User: The target is the bacterial transcription termination/antitermination protein NusG.

Target sequence: MSKKWYGVHTYSGFENKVRLSLQERVKNLGLEEFFGEILIPSETVVELKKGEKKTSSRKFFPGYILVNMELNDETWHVVKETSKVTGFVGGNNPFAIPDEEVAKITRRMEEGAEKPRPKVEFEVGETVRVVDGPFLNFAGVVEDVKPDKGKLRVMVSIFGRATPVELEFMQVEKQ

Starting minibinder: GLSEEELEEFLAIEDYLRFLMRMLRAIVYLEDSEKADEMYDVFETKGIEAGVEVLKKYFTDEEIKEVIKRYEELANQ

The two are predicted to dock like this:
């Protein structure tokens, strides 16, 4: 029996907590033989803070983790029932991700660790407030960050609807 | 139209295709961030059918091709 890679939806910002919780549940239930690695697609970023080099990770695929596992009724339920998991990619009929495609993500993660990038102040899932432009004083949740362009996409609540708006870093601030 | 089972399959496939668009963007981003942004935005702004054409150009895996073919079959009913 071979393990395959599956995408798992999580609440944004909970990817690390889900990985730890899932690993513990797998161990406690004696299911380690059916699970391999759990990946959170991210890259290393650095900043100087008070003269100290500090490193952290920036998720480039927020709201998802990649789980290497043998899929059966028991393992499916263990993942699905983990707190802050909303489900598998594909729902009740999960689709495996080809190993070669996951390897591309792993290579990107390794490259980011060898050549860390300057930290971008904003991450997907953060709440921000618009401080300039036609959406001044609206709040929103960061949906995407384009660090090389200095831009982000924010889901801004306008008249009760979430509306995607492209903004520059200088047009928003963290809440 | 689609049966209840075919609709569930169709929605599952759409979820997977959206996931693949995000994954492809993440893979391409370092070499050509503008192209990566275009790929992501196609799905969000021009509809999933346009996003499928982008996916077909980048993924050669037979499993992914079969899923895309199934999507197209269901979308044309």
């Amino acid at each position: 029996m071979s393990k395959k890679w599956y995408g798992v939806h999580t609440y944004s910002g909970f990817e690390n907590k889900v990985r730890l919780s899932l690993q513990e549940r797998v161990k406690n239930l004696g299911l380690e033989e059916f699970f391999g690695e759990i990946l959170i697609p991210s890259e290393t970023v650095v900043e100087l803070k008070k003269g100290e080099k500090k490193t952290s990770s920036r998720k480039f695929f927020p709201g998802y983790i990649l789980v290497n596992m043998e899929l059966n009724d028991e393992t499916w339920h263990v993942v699905k029932e983990t707190s802050k998991v909303t489900g598998f990619v594909g729902g009740n009929n999960p689709f495996a991700i080809p190993d070669e495609e996951v390897a591309k993500i792993t290579r990107r993660m390794e490259e980011g660790a060898e050549k860390p990038r300057p930290k971008v102040e904003f991450e997907v899932g953060e709440t921000v407030r618009v401080v300039d432009g036609p959406f001044l004083n609206f709040a929103g949740v960061v949906e995407d960050v384009k660090p090389d362009k200095g831009k982000l996409r924010v889901m801004v609540s306008i008249f009760g609807r979430a509306t995607p708006v492209e903004l520059e870093f200088m047009q928003v601030e963290k809440q | 139209g689609l049966s209840e089972e075919e609709l569930e399959e169709f929605l599952a496939i759409e979820d997977y295709l959206r996931f693949l668009m995000r994954m492809l963007r993440a893979i391409v981003y370092l070499e050509d961030s503008e192209k990566a942004d275009e790929m992501y935005d196609v799905f969000e702004t021009k509809g999933i059918e346009a996003g499928v054409e982008v996916l077909k150009k980048y993924f050669t895996d037979e499993e992914i091709k079969e899923v895309i073919k199934r999507y197209e079959e269901l979308a044309n009913q």

Reply: Every structure and binding effect discussed here is a computed prediction, not a measurement.

User: What does R22D/A26S do to the starting binder?

Reply: It is expected to hurt. In the binder's first helix, R22 lies against the target's F61 and Y64, whereas the shorter aspartate only hydrogen-bonds to Y64. S26 keeps alanine's contact with target F60, adds a hydrogen bond to its backbone and touches F61. Losing arginine's long stem from the aromatic rings may outweigh those gains, though the two effects can't be separated. The starting design remains the parent.

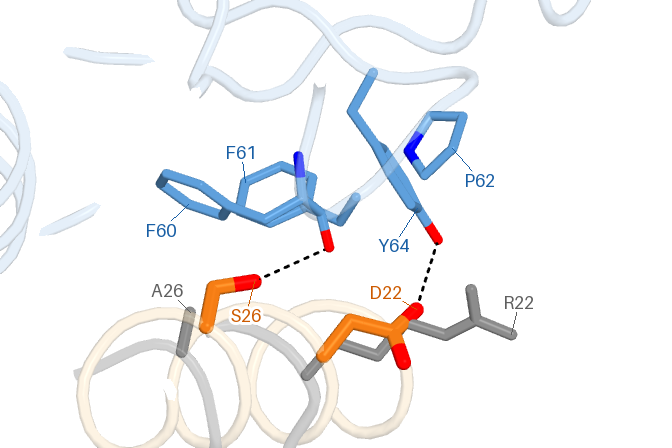
R22D/A26S beside target F60, F61 and Y64, with old side chains in gray, new ones in orange and target residues in blue. Dashes in these pictures mark polar contacts in a single prediction; a bond that most other predictions lack is treated as absent in the text.

User: And Y16M/F19V, in the same helix?

Reply: This is expected to hurt badly, and no reliable complex emerges. The parent's Y16 rests against target V89 and F95 and hydrogen-bonds to the A96 backbone. Its F19 sits among target G7, F61, Y64, L66, V89 and I97. Methionine lacks the hydroxyl for that bond, and valine probably leaves much of the hydrophobic pocket empty. The parent stays.

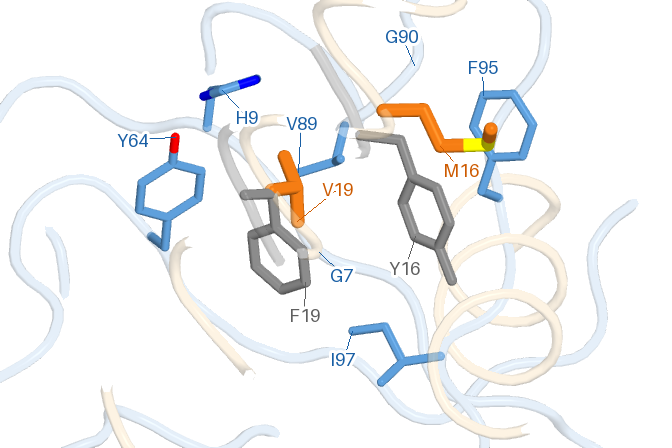
Y16M/F19V overlaid on the parent's pose, near target Y64, V89, F95 and I97.

User: How does I13M/I64Y fare?

Reply: It is expected to hurt severely, so neither mutation is kept. Binder I13 touches target F95, and binder I64, in the fourth helix, touches target P98. Methionine is more flexible and tyrosine bulkier, so either might spoil a close fit, but the binder's placement is too uncertain to tell.

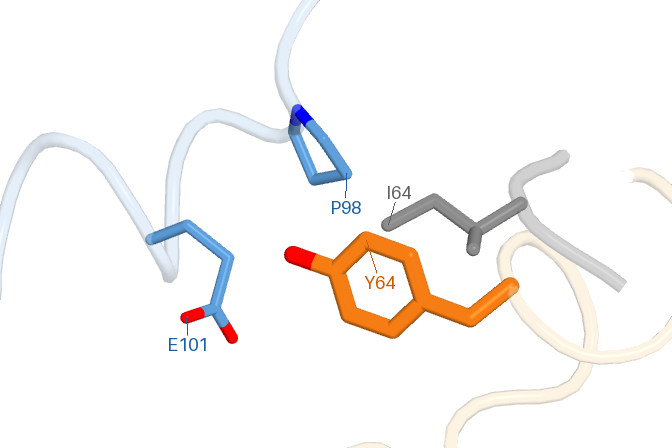
I64Y beside target P98 and E101.

User: What about I13M/L30Y/Y71F?

Reply: The trio is expected to hurt greatly and is set aside. Besides altering the contact with target F95, it puts a rigid ring where binder L30 nestles against target R108 and R117. Binder Y71, in the fourth helix, has no lasting target contact. I13M has now appeared in two designs without a dependable pose, but never alone.

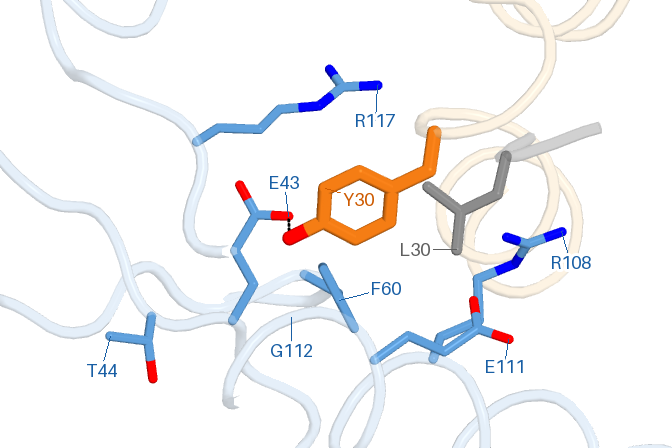
L30Y with target F60, R108 and R117 among its surroundings.

User: And I13E/L30Y/Y40F?

Reply: These too are expected to hurt badly, leaving no trustworthy pose and the same parent. Glutamate puts a charge where isoleucine met the target's nonpolar F95. Y40F removes a hydroxyl from a second-helix residue that leans on target R153. L30Y recurs, but since position 13 changes too, the blame remains unassigned.

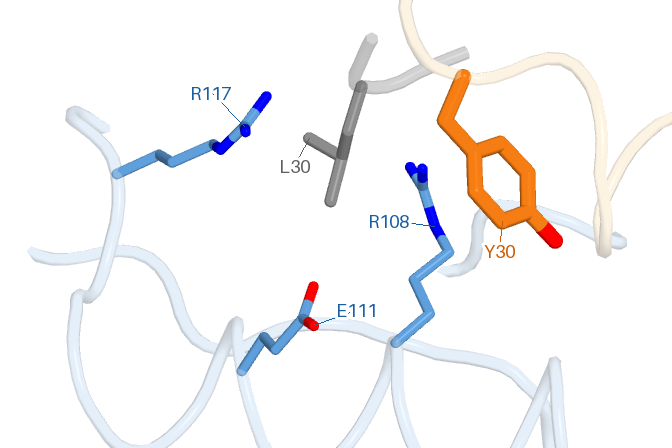
L30Y overlaid on the parent's pose, near target R108, E111 and R117.

User: What happens with M23I/I64Y?

Reply: The pair is expected to hurt sharply and is dropped. The parent's M23 reaches from the first helix to target F61, I97, E101 and I105. Isoleucine is also hydrophobic, but shorter and branched near the backbone, so it may not fit that space. The tyrosine facing target P98 is an equally plausible cause, and there is no convincing complex to inspect.

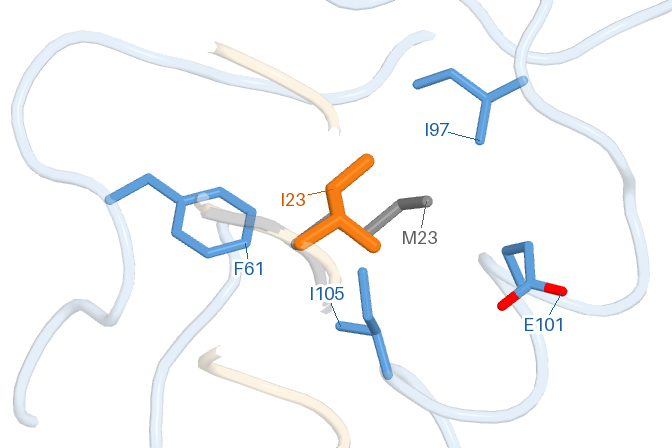
M23I among target F61, I97, E101 and I105.

User: What does R22Y/M23Q/L30M do?

Reply: It is expected to hurt a great deal, with the docking left unresolved. Glutamine brings a polar amide into the largely hydrophobic site of binder M23, which could be costly. The design also sets a ring against target F61 and Y64 and a more flexible chain against target R108 and R117. None of it carries forward.

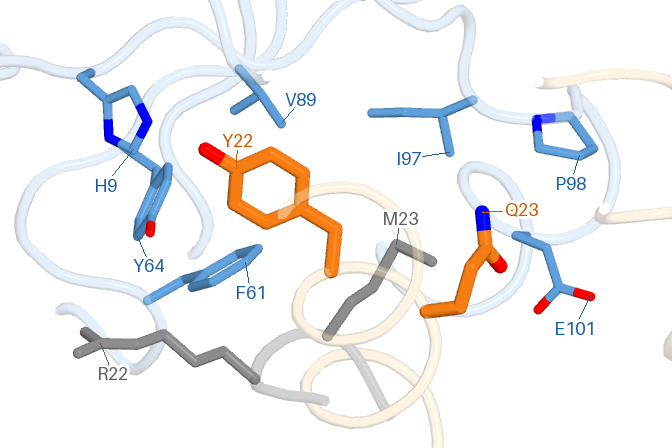
R22Y/M23Q overlaid on the parent's pose, near target F61, Y64, I97 and E101.

User: How about D15S/Y29N?

Reply: Binding is expected to be badly hurt, and the parent stands. Binder D15 hydrogen-bonds to target H9 and the backbone of G90, and serine may be too short to do the same. Binder Y29 only grazes target R117 and P147. That makes D15S the more obvious suspect, though no credible pose confirms it.

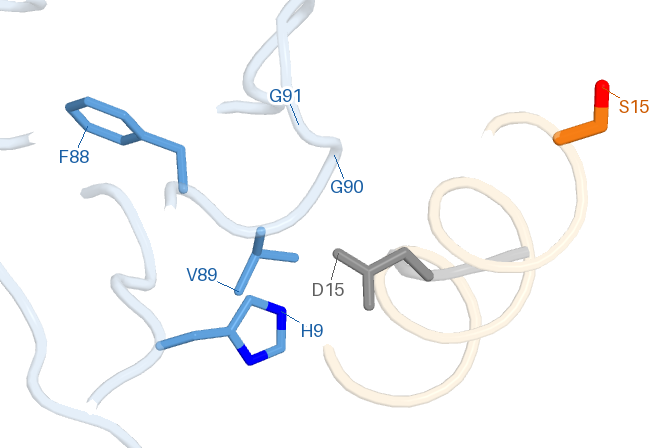
D15S overlaid on the parent's pose, near target H9, V89 and G90.

User: What does F19Y do on its own?

Reply: That single mutation is expected to hurt severely, and is not kept. One added hydroxyl is enough to lose a reliable pose. The phenylalanine is enclosed by target residues including F61, L66, V89 and I97, so the likely reading is that the pocket has neither room nor a hydrogen-bond partner for a polar tip.

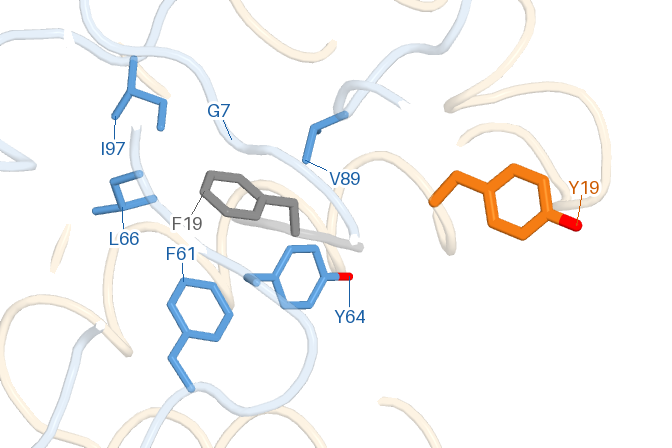
F19Y overlaid on the parent's pose, among target G7, F61, Y64, L66, V89 and I97.

User: And I27F/D37T?

Reply: Together they are expected to hurt heavily, so the parent is unchanged. Binder I27 lies against K104 and I105 on a target helix, where a rigid ring may be hard to accommodate. Binder D37 touches target K146 and forms a salt bridge with K149, although it also sits near the like-charged D144. Threonine would remove both attraction and repulsion. With the pose uncertain, either mutation could be responsible.

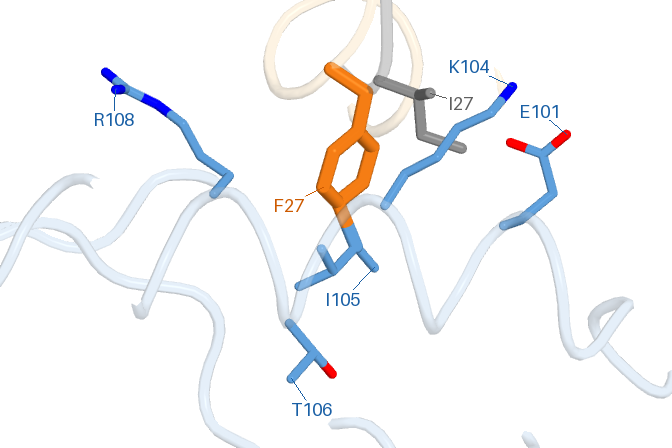
I27F beside target K104, I105 and R108.

User: What is the prediction for E8H/F19I/R25K?

Reply: They are expected to hurt badly, with no settled pose, and are discarded. Binder E8 merely brushes target N92, and lysine retains the charge R25 uses to pair with target D144. F19I seems the likeliest cause, since isoleucine can't match the flat ring's shape. That fits the valine and tyrosine designs, although only tyrosine was tested alone.

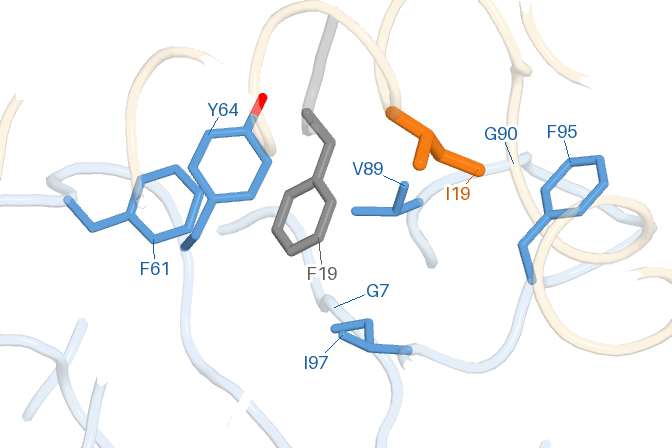
F19I overlaid on the parent's pose, near target F61, Y64, V89 and I97.

User: How does A12P/Y29E turn out?

Reply: It is expected to hurt greatly, and the parent is retained. Binder A12 fits closely against target G90. Proline can't donate a helical backbone hydrogen bond and may distort the main binding helix. Y29E also brings a negative charge toward target R117 and P147. No dependable complex is available to distinguish these effects.

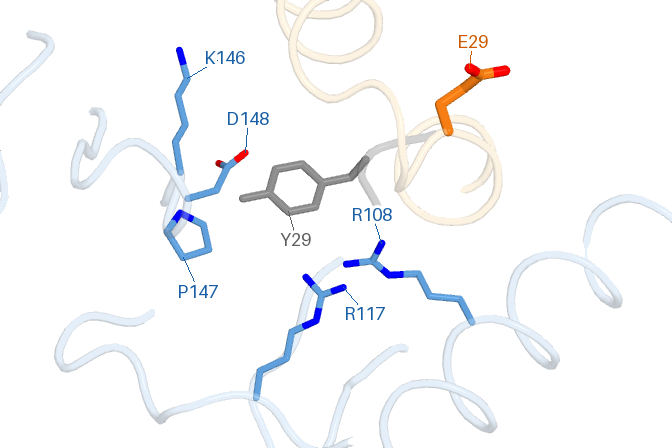
Y29E overlaid on the parent's pose, near target R117, P147 and D148.

User: What about E66K?

Reply: It is expected to help, and this design becomes the parent. Position 66 is in the binder's fourth helix, and neither residue makes a steady contact with the target, so the contacts don't explain the gain. Reversing a charge on this acidic binder might improve its own stability or longer-range electrostatics.

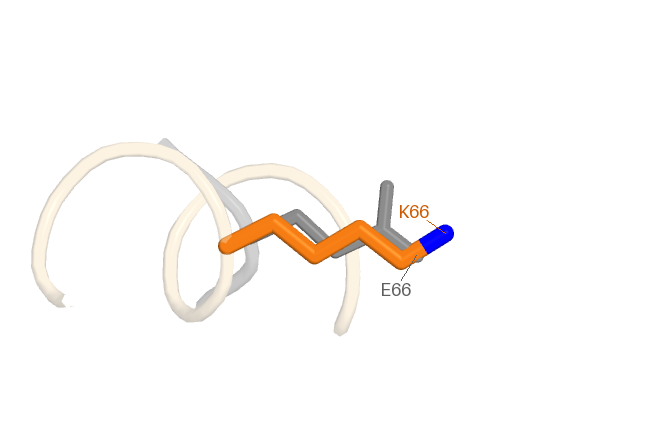
E66K, with no target residue close enough to be drawn.

User: What does R25K/S33P/D41E do to that parent?

Reply: It is expected to hurt. The binder loses the salt bridges from R25 to target D144 and from D41 to target R153, along with the hydrogen bond from S33 to target D148. None of the replacements holds a steady contact, suggesting that preserving charge is insufficient when reach and geometry change. Binder F19 also loses touch with target G7, and binder R22 with target Y64. The E66K design remains the parent.

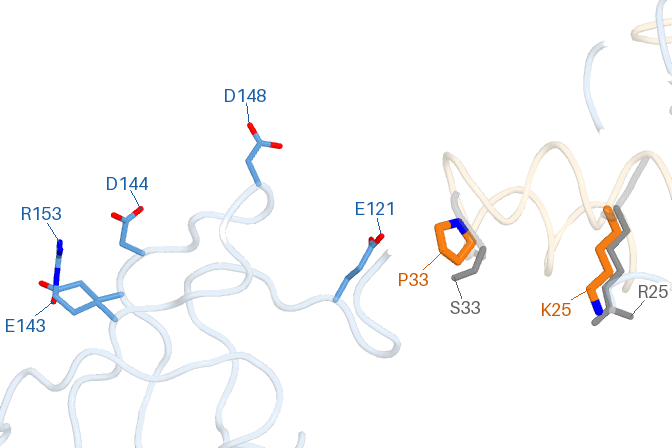
R25K/S33P near target D144, D148 and R153.

User: And A26S/V28T/E34Q?

Reply: This combination is expected to help, and joins E66K in the parent. Binder S26 stays against target F60 and adds a hydrogen bond to its backbone, while positions 28 and 34 have no steady target contact before or after. Elsewhere, binder D15 settles against target G90 and binder L30 gains a backbone hydrogen bond to target R117. Binder M23 loses target I97 and E101, and binder I27 loses target K104.

Serine's bond is a plausible contributor, but is not isolated. It also formed in R22D/A26S, which hints that R22D was the liability there.

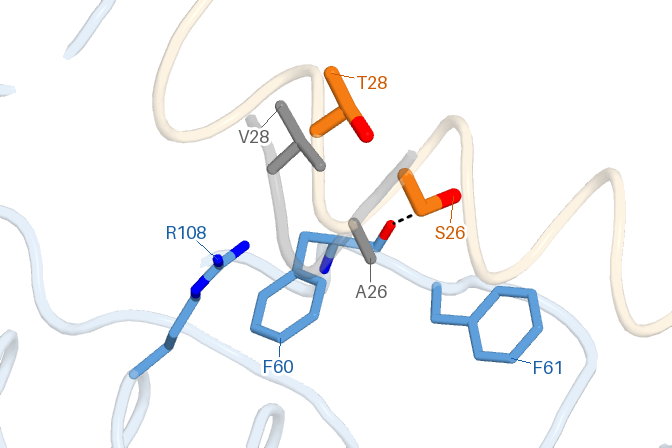
A26S/V28T near target F60, F61 and R108.

User: What does V67I do?

Reply: The mutation is expected to hurt, so valine stays. Both residues touch target F95 from the binder's fourth helix, and the contacts alone don't explain the difference. The extra carbon may crowd a spot that valine already fills.

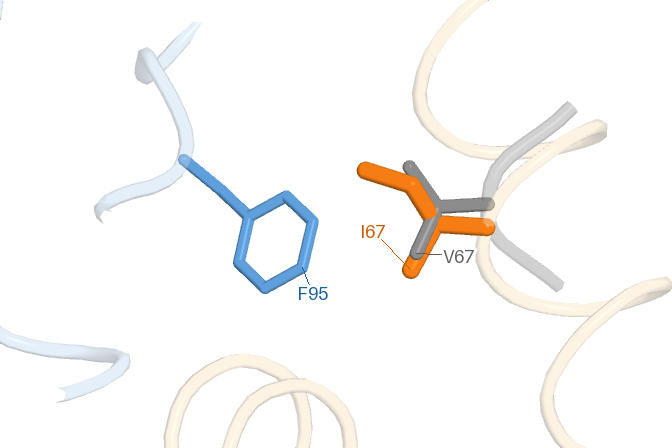
V67I beside target F95.

User: How about S26V/I64F?

Reply: It is expected to hurt severely, giving no reliable pose, and is not adopted. Valine can't make serine's hydrogen bond to the target F60 backbone and is bulkier than either serine or alanine. Phenylalanine puts a ring against target P98. Every design with an aromatic at binder position 64 has fared poorly, though always with another mutation present.

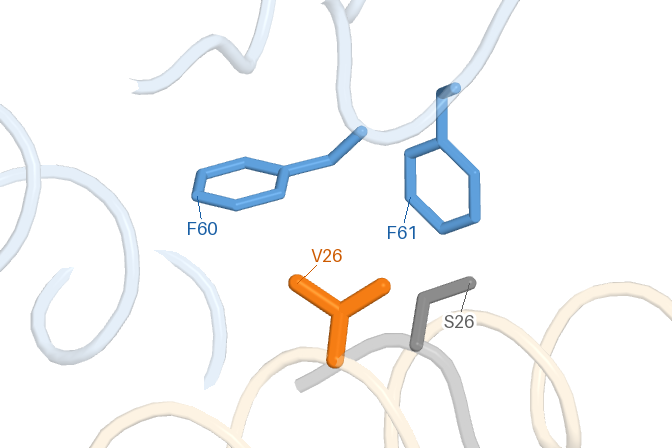
S26V beside target F60 and F61.

User: And I27M/T60D?

Reply: The pair is expected to help and is carried forward. Binder M27 keeps isoleucine's contacts with target I105 and R108 and also reaches target F60, plausibly because a flexible, unbranched chain can extend where the earlier phenylalanine might not fit. Binder position 60, in a loop, has no steady target contact either way. Binder R22 gains a hydrogen bond to target Y64, binder D37 no longer sits close to the like-charged target D144, and binder E31 loses a packing contact with target R108. Neither mutation can claim the gain alone.

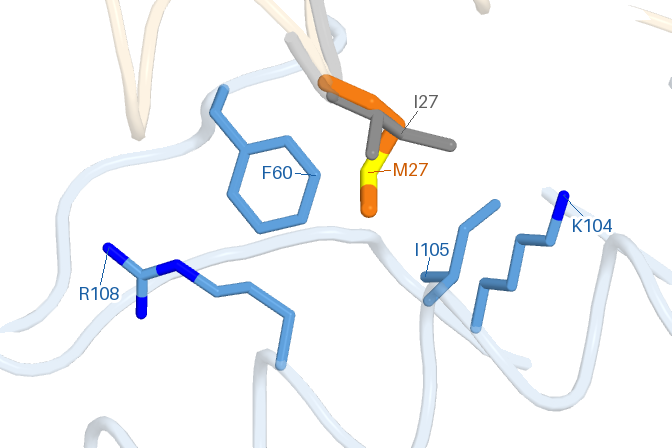
I27M among target F60, K104, I105 and R108.

User: Which design is best overall?

Reply: The one carrying A26S/I27M/V28T/E34Q/T60D/E66K, which has a confidently modelled interface and is expected to bind far better than the start.

Final sequence: GLSEEELEEFLAIEDYLRFLMRMLRSMTYLEDSQKADEMYDVFETKGIEAGVEVLKKYFDDEEIKKVIKRYEELANQ

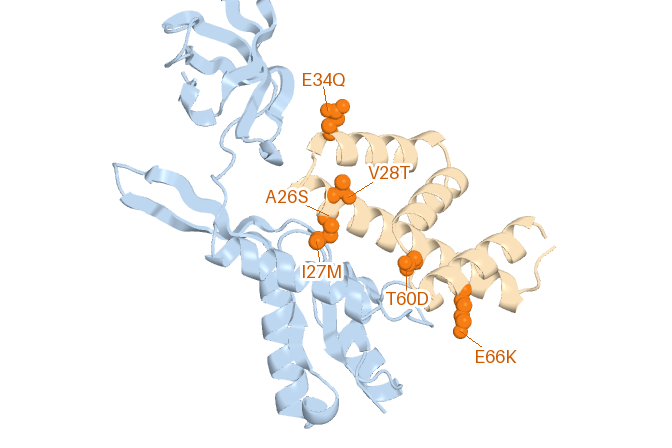
The whole final complex, with the target in pale blue, the binder in pale orange and side chains that differ from the start as orange spheres.

User: What does this target want from a binder?

Reply: The predictions favor a helix that places phenylalanine at binder position 19 in the pocket formed by target G7, F61, Y64, L66, V89 and I97. On one side, the binder's small A12 and hydrogen-bonding D15 meet target G90, while its Y16 covers V89 and F95 and bonds to the A96 backbone.

On the other side, they favor binder R22 against target Y64, a small hydrogen-bond donor at 26 for the F60 backbone, and methionines at 23 and 27 spanning target F60, F61 and I105. Binder L30 and E31 offer packing and opposite charge to target R108 and R117. Compact aliphatic residues at binder positions 13, 64 and 67 suit target F95 and P98.

The clearest things to avoid are a hydroxyl on binder F19 and added bulk at 67. With less certainty, because those mutations came in groups, the predictions also disfavor smaller residues at 19, aromatics at 27, 30 or 64, polar residues at 13 or 23, proline in the binding helix, and disturbing the polar contacts at binder positions 25, 33 and 41.